# Mutations in a minibinder against a bacterial ferritin-like protein

The target is a bacterial ferritin-like diiron domain-containing protein.

Target sequence: MIELLNTALATEYVCTLRYYRHYFMAKGMLADAVKGEFLEHAQQEQAHAHRLAERIVQLGGEPDLNPDTLTKRSHAEYKEGSDLRDMVKENLIAERIAIDSYREMIDFIGDKDTTTKRILEDILAQEEEHADEFADLLEGWIGE

Starting binder sequence: SDDAYDEFEDLYYEAIAKTDNPNAKEFLEEHFSLVVEAVDELEDGDFDDEDYEEALEAIRDFIEVMIEILRYFLNS

A model of the two together, with the target as the first chain:
């Protein structure tokens, strides 16, 4: 259980840092609208990380924030992105990977720990919203 | 904002001096450079008041995340 939650924690920290990086790097005509999404999602991912860290401690574990292995433990790779559309696309890919990972964790937990399952289900719902928002942005993307 | 940046900088240099781990060094150096670049753009850019305050808050939030990682690293 603790090891799975620390893997999810690493994913959330990597996603948090990626969203802030993309927020700082976002430039161009469409940047204002997309930057808002990056910042909002960064704040939500940070909140997810804090919920997971709190649960790890409640279960008697220790949150693992080791920078040596943080990106290696994450399910989603840290990507810099090259332009605004690439950033949105890379974030959508990362959200879909996170969604699959949370679904697998929820299935593994089953009824063994309903409190942890509920936390993961709440996070999963927000990740699905993130993926929908980015998919819509790419579908409606005009002129690059 | 100056206080958070100063704490981040102090913790960053302490961590770099302490560790021989190249992966940890690369991670910390990359993200410290990102903050320096973001601050430089904030100071040099033509931001209206709303965009300036938003960018400043984002830089603070990013710094706080990095401080969490650095405190863990230095205490472990």

All structures and binding outcomes described here come from prediction, and none has been measured.

## F73H

In the binder's third helix, F73 rests against P67 in a target loop. Changing it to histidine is predicted to be neutral, so the starting design remains the baseline. H73 still meets the proline, which suggests that a smaller, more polar ring can serve here.

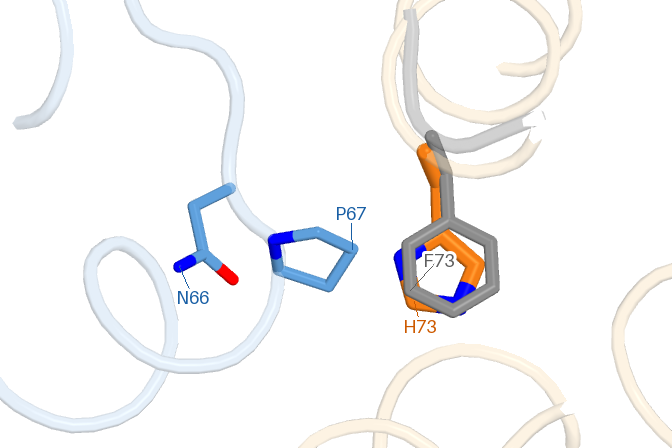
F73H beside target N66 and P67, with the old side chain in gray, the new one in orange and target residues in blue. These views use one predicted model apiece and draw its polar contacts as dashes; some don't hold up in repeat predictions, and the text doesn't count them.

## M66R

Binder M66, also in the third helix, only grazes target L17. With arginine in its place, predicted binding is far weaker, and the mutation is dropped. The variant cannot be placed reliably on the target. A charge beside the hydrophobic leucine may be costly, or it may disturb the binder's own packing.

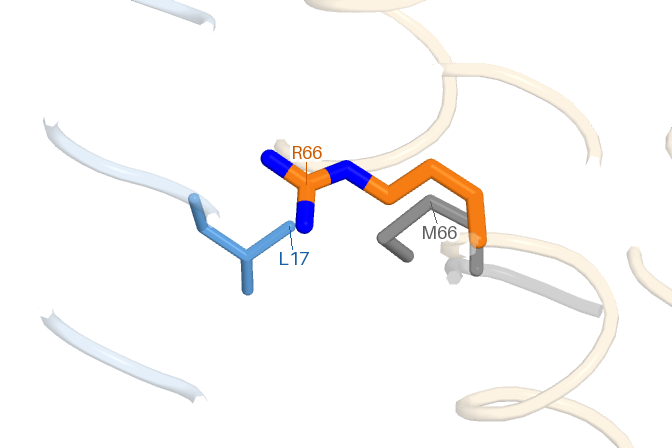
M66R near target L17, with the variant overlaid on the baseline pose.

## N23Q, E41K and A55V

In the binder's second helix, N23 hydrogen-bonds to target D68 and E41 forms a salt bridge with target K27. In the third, the backbone of A55 hydrogen-bonds to target Y23. Mutating all three leaves predicted binding about unchanged, and the baseline stands. Those bonds disappear, and binder K41 now faces a like charge in target K27. The original polar contacts appear dispensable, although opposing effects could be cancelling.

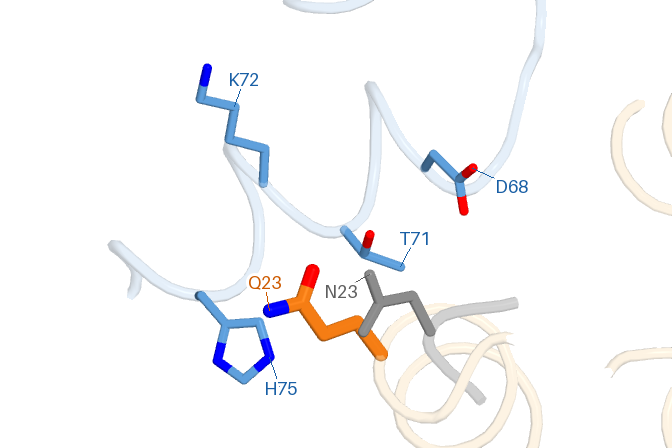
N23Q with target D68, T71, K72 and H75.

## D61M

Binder D61 lies against the ring of target Y20, midway along the third helix. Methionine here is predicted to be neutral and is not retained. It keeps the Y20 contact and also reaches target Q43, so a longer, uncharged side chain seems to fit without offering an advantage.

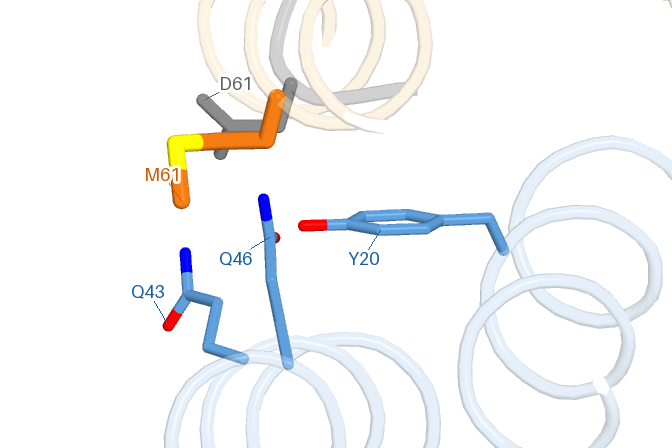
D61M among target Y20, Q43 and Q46.

## F27H, A38M and A58V

F27, in the binder's second helix, nestles among target L17, P67, L70 and T71. Binder A38 touches target F24, and binder A58 sits against target Y20, Y23 and F24. Together, these mutations are predicted to be strongly deleterious, and they are discarded. H27 merely brushes T71, M38 stays on F24, and V58 contacts target Y23 and L39. The lost hydrophobic packing at position 27 is a plausible cause, but this variant cannot separate the three changes.

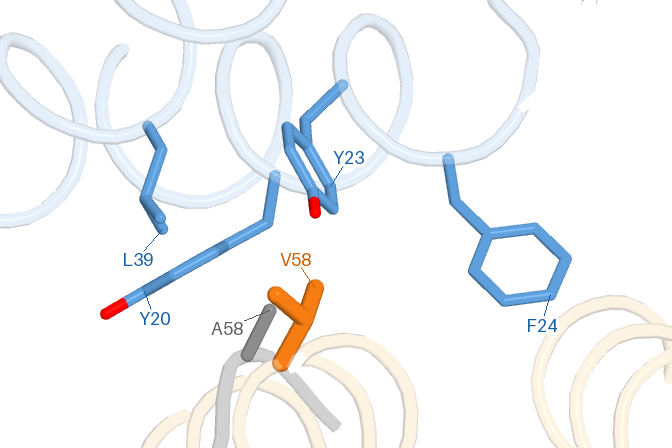
A58V with target Y20, Y23, F24 and L39.

## F73L

Leucine now replaces binder F73, the neighbor of target P67. Predicted binding hardly moves, and the baseline is unchanged. Like histidine, leucine preserves the contact, implying that this proline does not require an aromatic partner.

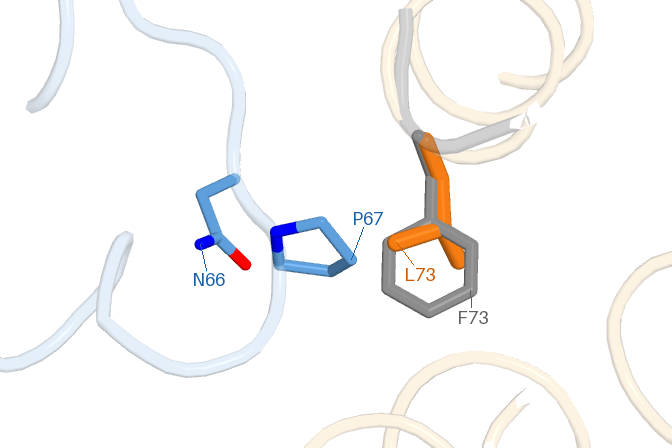
F73L next to target N66 and P67.

## N21Y, I59A and Y72W

N21, in a binder loop, hydrogen-bonds to target D68. In the third helix, I59 leans on target F24, while Y72 lies along target D64, L65 and N66 and hydrogen-bonds to D64. The combination is predicted to be beneficial and becomes the new baseline.

Y21 rests against D68 without the former hydrogen bond, and A59 largely withdraws from F24. W72 covers the same stretch of loop but hydrogen-bonds to the backbone of target P63, as an indole NH can do with a carbonyl. Elsewhere, the backbone of binder A24 bonds to D68, and binder L28 reaches target P67. A closer fit to this target loop may explain the gain, though no single mutation can be credited.

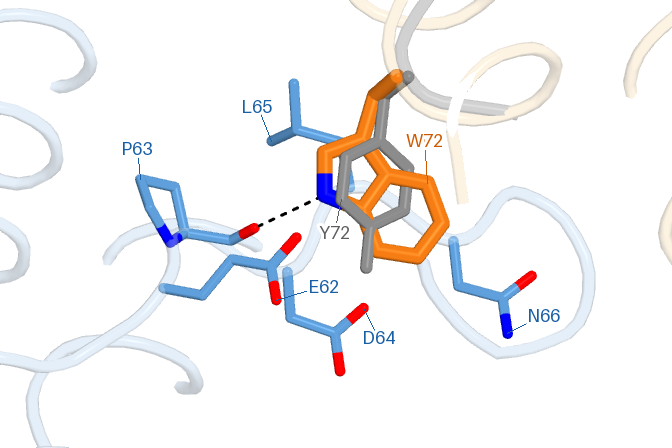
Y72W along the target segment from E62 to N66.

## E30D

Binder E30, in the second helix, forms a salt bridge with target R21. Shortening it to aspartate makes no appreciable difference to predicted binding, so glutamate stays. The bridge survives, probably because the flexible arginine can accommodate either acid.

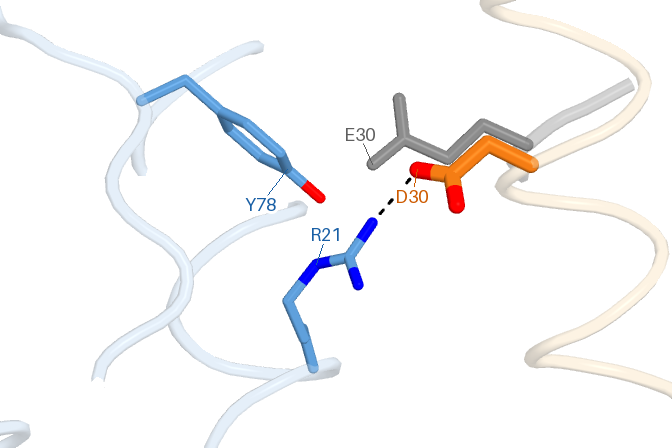
E30D with target R21 and Y78.

## A24T, H31N and W72Y

Binder A24 sits against target P67 and D68, with a backbone hydrogen bond to the latter. Binder H31 contacts target L17 and Y78, and binder W72 lies along the target loop, bonded to the P63 backbone. Predicted binding is weaker with the three substitutions, which are not carried forward.

T24 adds a hydrogen bond to D68, but N31 scarcely reaches L17, Y72 reverts to bonding with target D64, and binder L28 leaves P67. The extra hydrogen bond may not repay the lost packing. The result is consistent with a preference for tryptophan at 72 but does not isolate it.

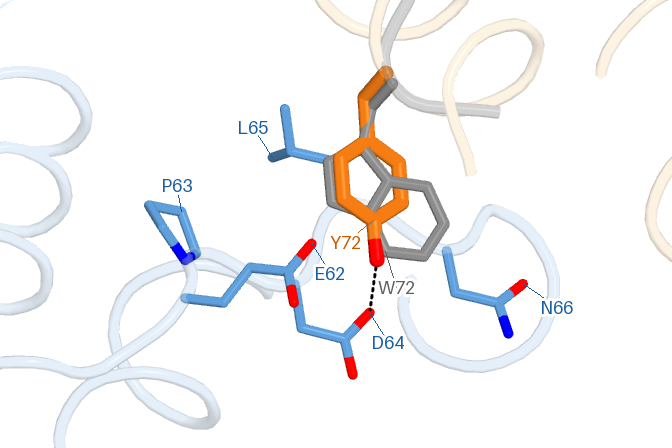
W72Y beside target E62, P63, D64, L65 and N66.

## F62I

F62, in the binder's third helix, spans target L17, Y20 and F24. Isoleucine is predicted to be neutral, and the baseline keeps phenylalanine. I62 gives up L17 but holds both aromatic neighbors, suggesting that a smaller hydrophobic side chain covers enough of this patch.

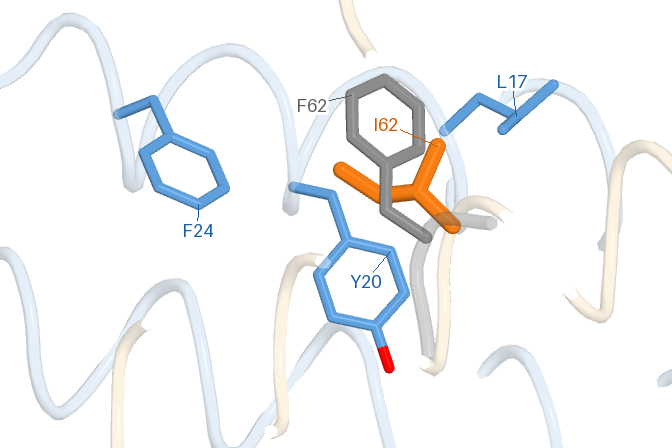
F62I against target L17, Y20 and F24.

## E30A, M66L and F73L

In the current baseline, binder E30 pairs with target R21, M66 rests on target L17, and F73 meets target P67. Changing them together is predicted to be deleterious, and the variant is set aside. Both leucines maintain their contacts, whereas A30 has no lasting partner. Binder L28 also loses P67, and binder E57 loses a hydrogen bond to target Q43. Since F73L alone was tolerated on the earlier baseline, the missing salt bridge is a reasonable suspect, although M66L could contribute.

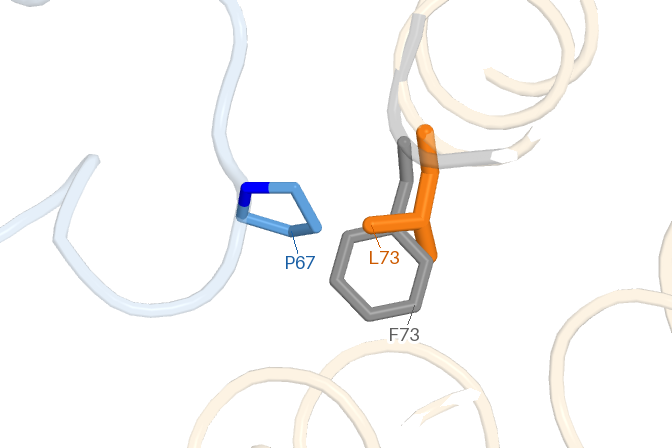
F73L with target P67.

## F27V

Binder F27 now lies among target L17, P67 and L70. When valine alone replaces it, predicted binding is much weaker, so phenylalanine is kept. V27 makes only glancing contact with target P67 and T71. Hydrophobicity by itself is apparently insufficient, as the side chain must also reach into this site.

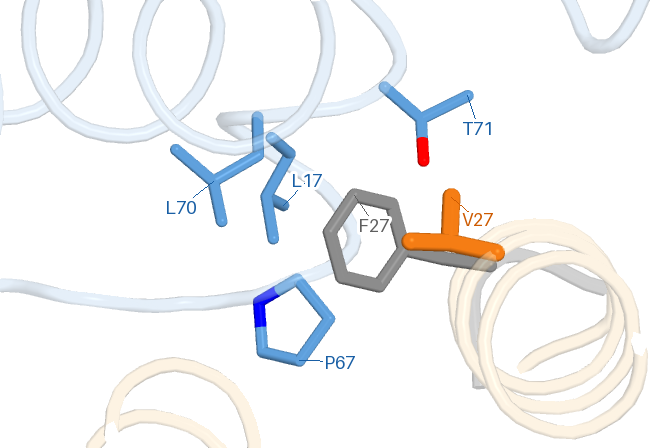
F27V amid target L17, P67, L70 and T71.

## E68V

In the binder's third helix, E68 hydrogen-bonds to target Y13 and H50. The change to valine is predicted to be neutral and is not adopted. V68 forms neither bond and just skims target Y13 and L65. The glutamate's bonds may yield little net benefit because water can satisfy the same groups.

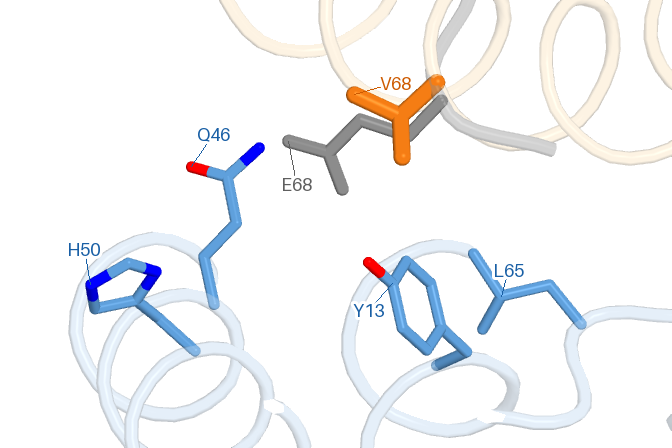
E68V with target Y13, Q46, H50 and L65.

## A55L, A58F and F62Q

Along the binder's third helix, A55 lightly contacts target Y23 and F24, A58 fits against target Y23, F24 and L39, and F62 covers target L17, Y20 and F24. This set of mutations is predicted to be severely deleterious, and the baseline holds. No dependable binding arrangement emerges. Enlarging the alanines could crowd the target's aromatic surface, while glutamine puts a polar group on it, but their shares are unknown.

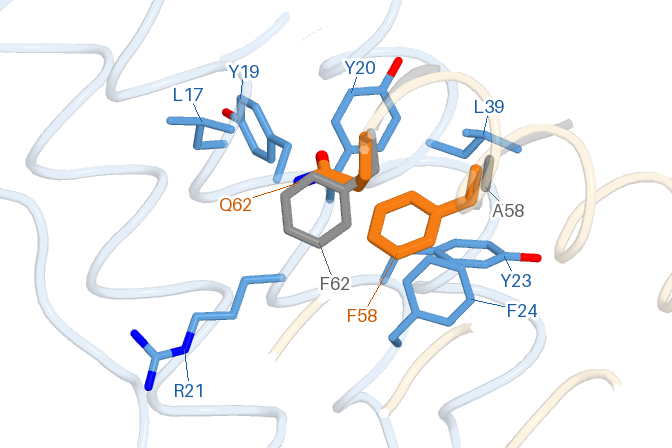
A58F and F62Q overlaid on the baseline pose, near target residues including L17, Y20, Y23, F24 and L39.

## F27H

Histidine is now the sole change at binder F27, whose ring contacts target L17, P67 and L70. Predicted binding falls sharply, and the mutation is rejected. H27 is only loosely in touch with target P67 and T71, and binder M66 loses L17. This mutation could therefore account for the earlier loss alongside A38M and A58V. Taken with valine, it suggests that the site needs both size and nonpolar character.

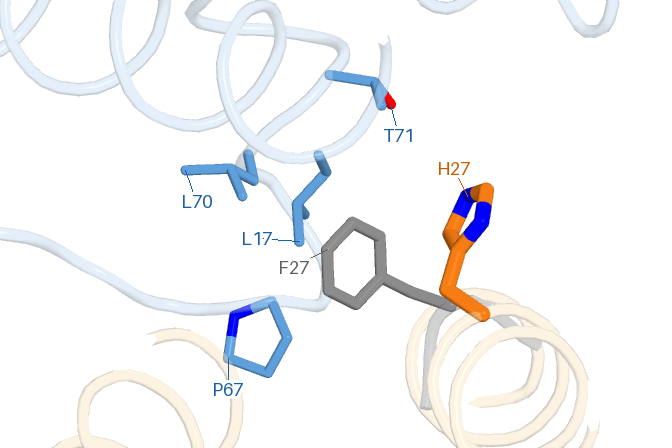
F27H among target L17, P67, L70 and T71.

## V65Y

Binder V65, in the third helix, is surrounded by target Y13, T16, L17 and Q46. Tyrosine here is predicted to be highly deleterious, so valine remains. The variant has no well-defined placement on the target. Most likely the large ring cannot fit a space suited to valine and pushes the helices apart.

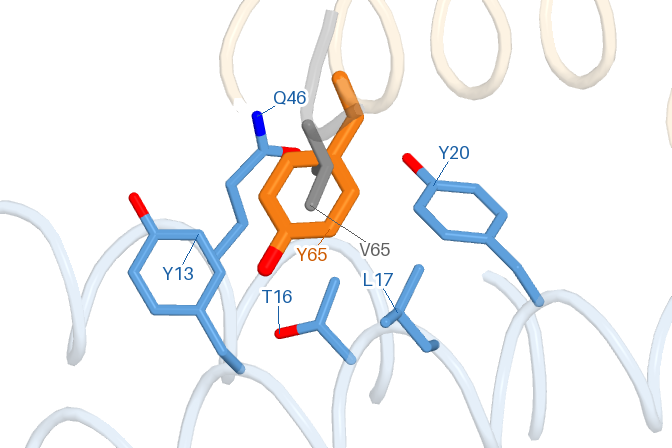
V65Y overlaid on the baseline pose, with target Y13, T16, L17, Y20 and Q46.

## D61G

Binder D61 still lies against target Y20. With glycine there, predicted binding is stronger, and this variant becomes the baseline. G61 has only marginal contact with Y20, and the contacts do not explain the gain. Removing the charge alone seems insufficient, since methionine was neutral on the earlier baseline. Extra room beside the tyrosine might help, despite glycine's usual cost to helix stability.

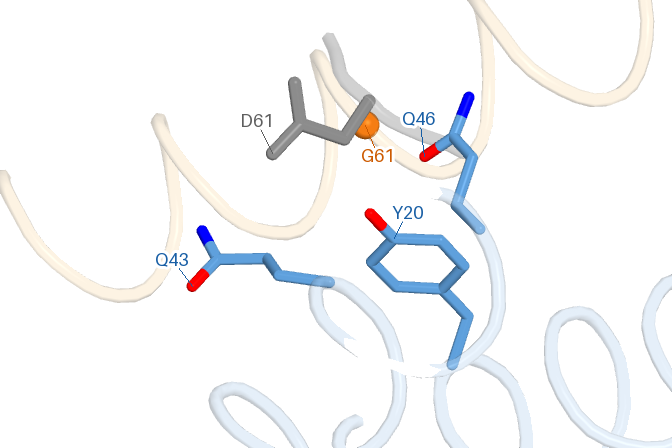
D61G near target Y20, Q43 and Q46.

## The resulting design and the target's preferences

The best design carries N21Y, I59A, D61G and Y72W. Its predicted binding is far stronger than that of the starting design, and its interface is modelled with confidence.

Final binder sequence: SDDAYDEFEDLYYEAIAKTDYPNAKEFLEEHFSLVVEAVDELEDGDFDDEDYEEALEAARGFIEVMIEILRWFLNS

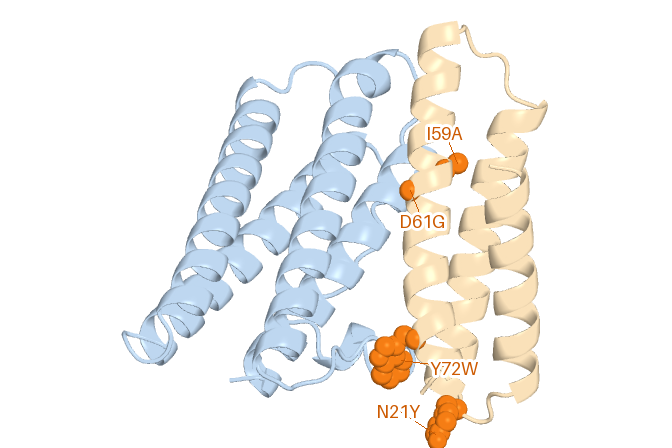
The final complex, with the target in pale blue, the binder in pale orange and side chains that differ from the start as orange spheres.

The predictions favor a binder that covers the target's helical surface around L17, Y20, Y23 and F24 together with the loop from P63 to D68. The clearest requirements are a large nonpolar ring at binder position 27, facing target L17, P67 and L70, and a compact side chain such as valine at 65. Binder position 62 accepts phenylalanine or isoleucine, and glycine is favored at 61 beside target Y20.

On evidence from combined mutations, the predictions also favor tryptophan at binder position 72, accompanied by Y21 and A59, a small residue at 58, and an acid at 30 opposite target R21. Binder positions 68 and 73 are permissive, as 23 and 41 appear to be. The changes to avoid are a smaller or more polar residue at 27, a bulky ring at 65, arginine at 66, and added bulk at 55 and 58 combined with a polar residue at 62.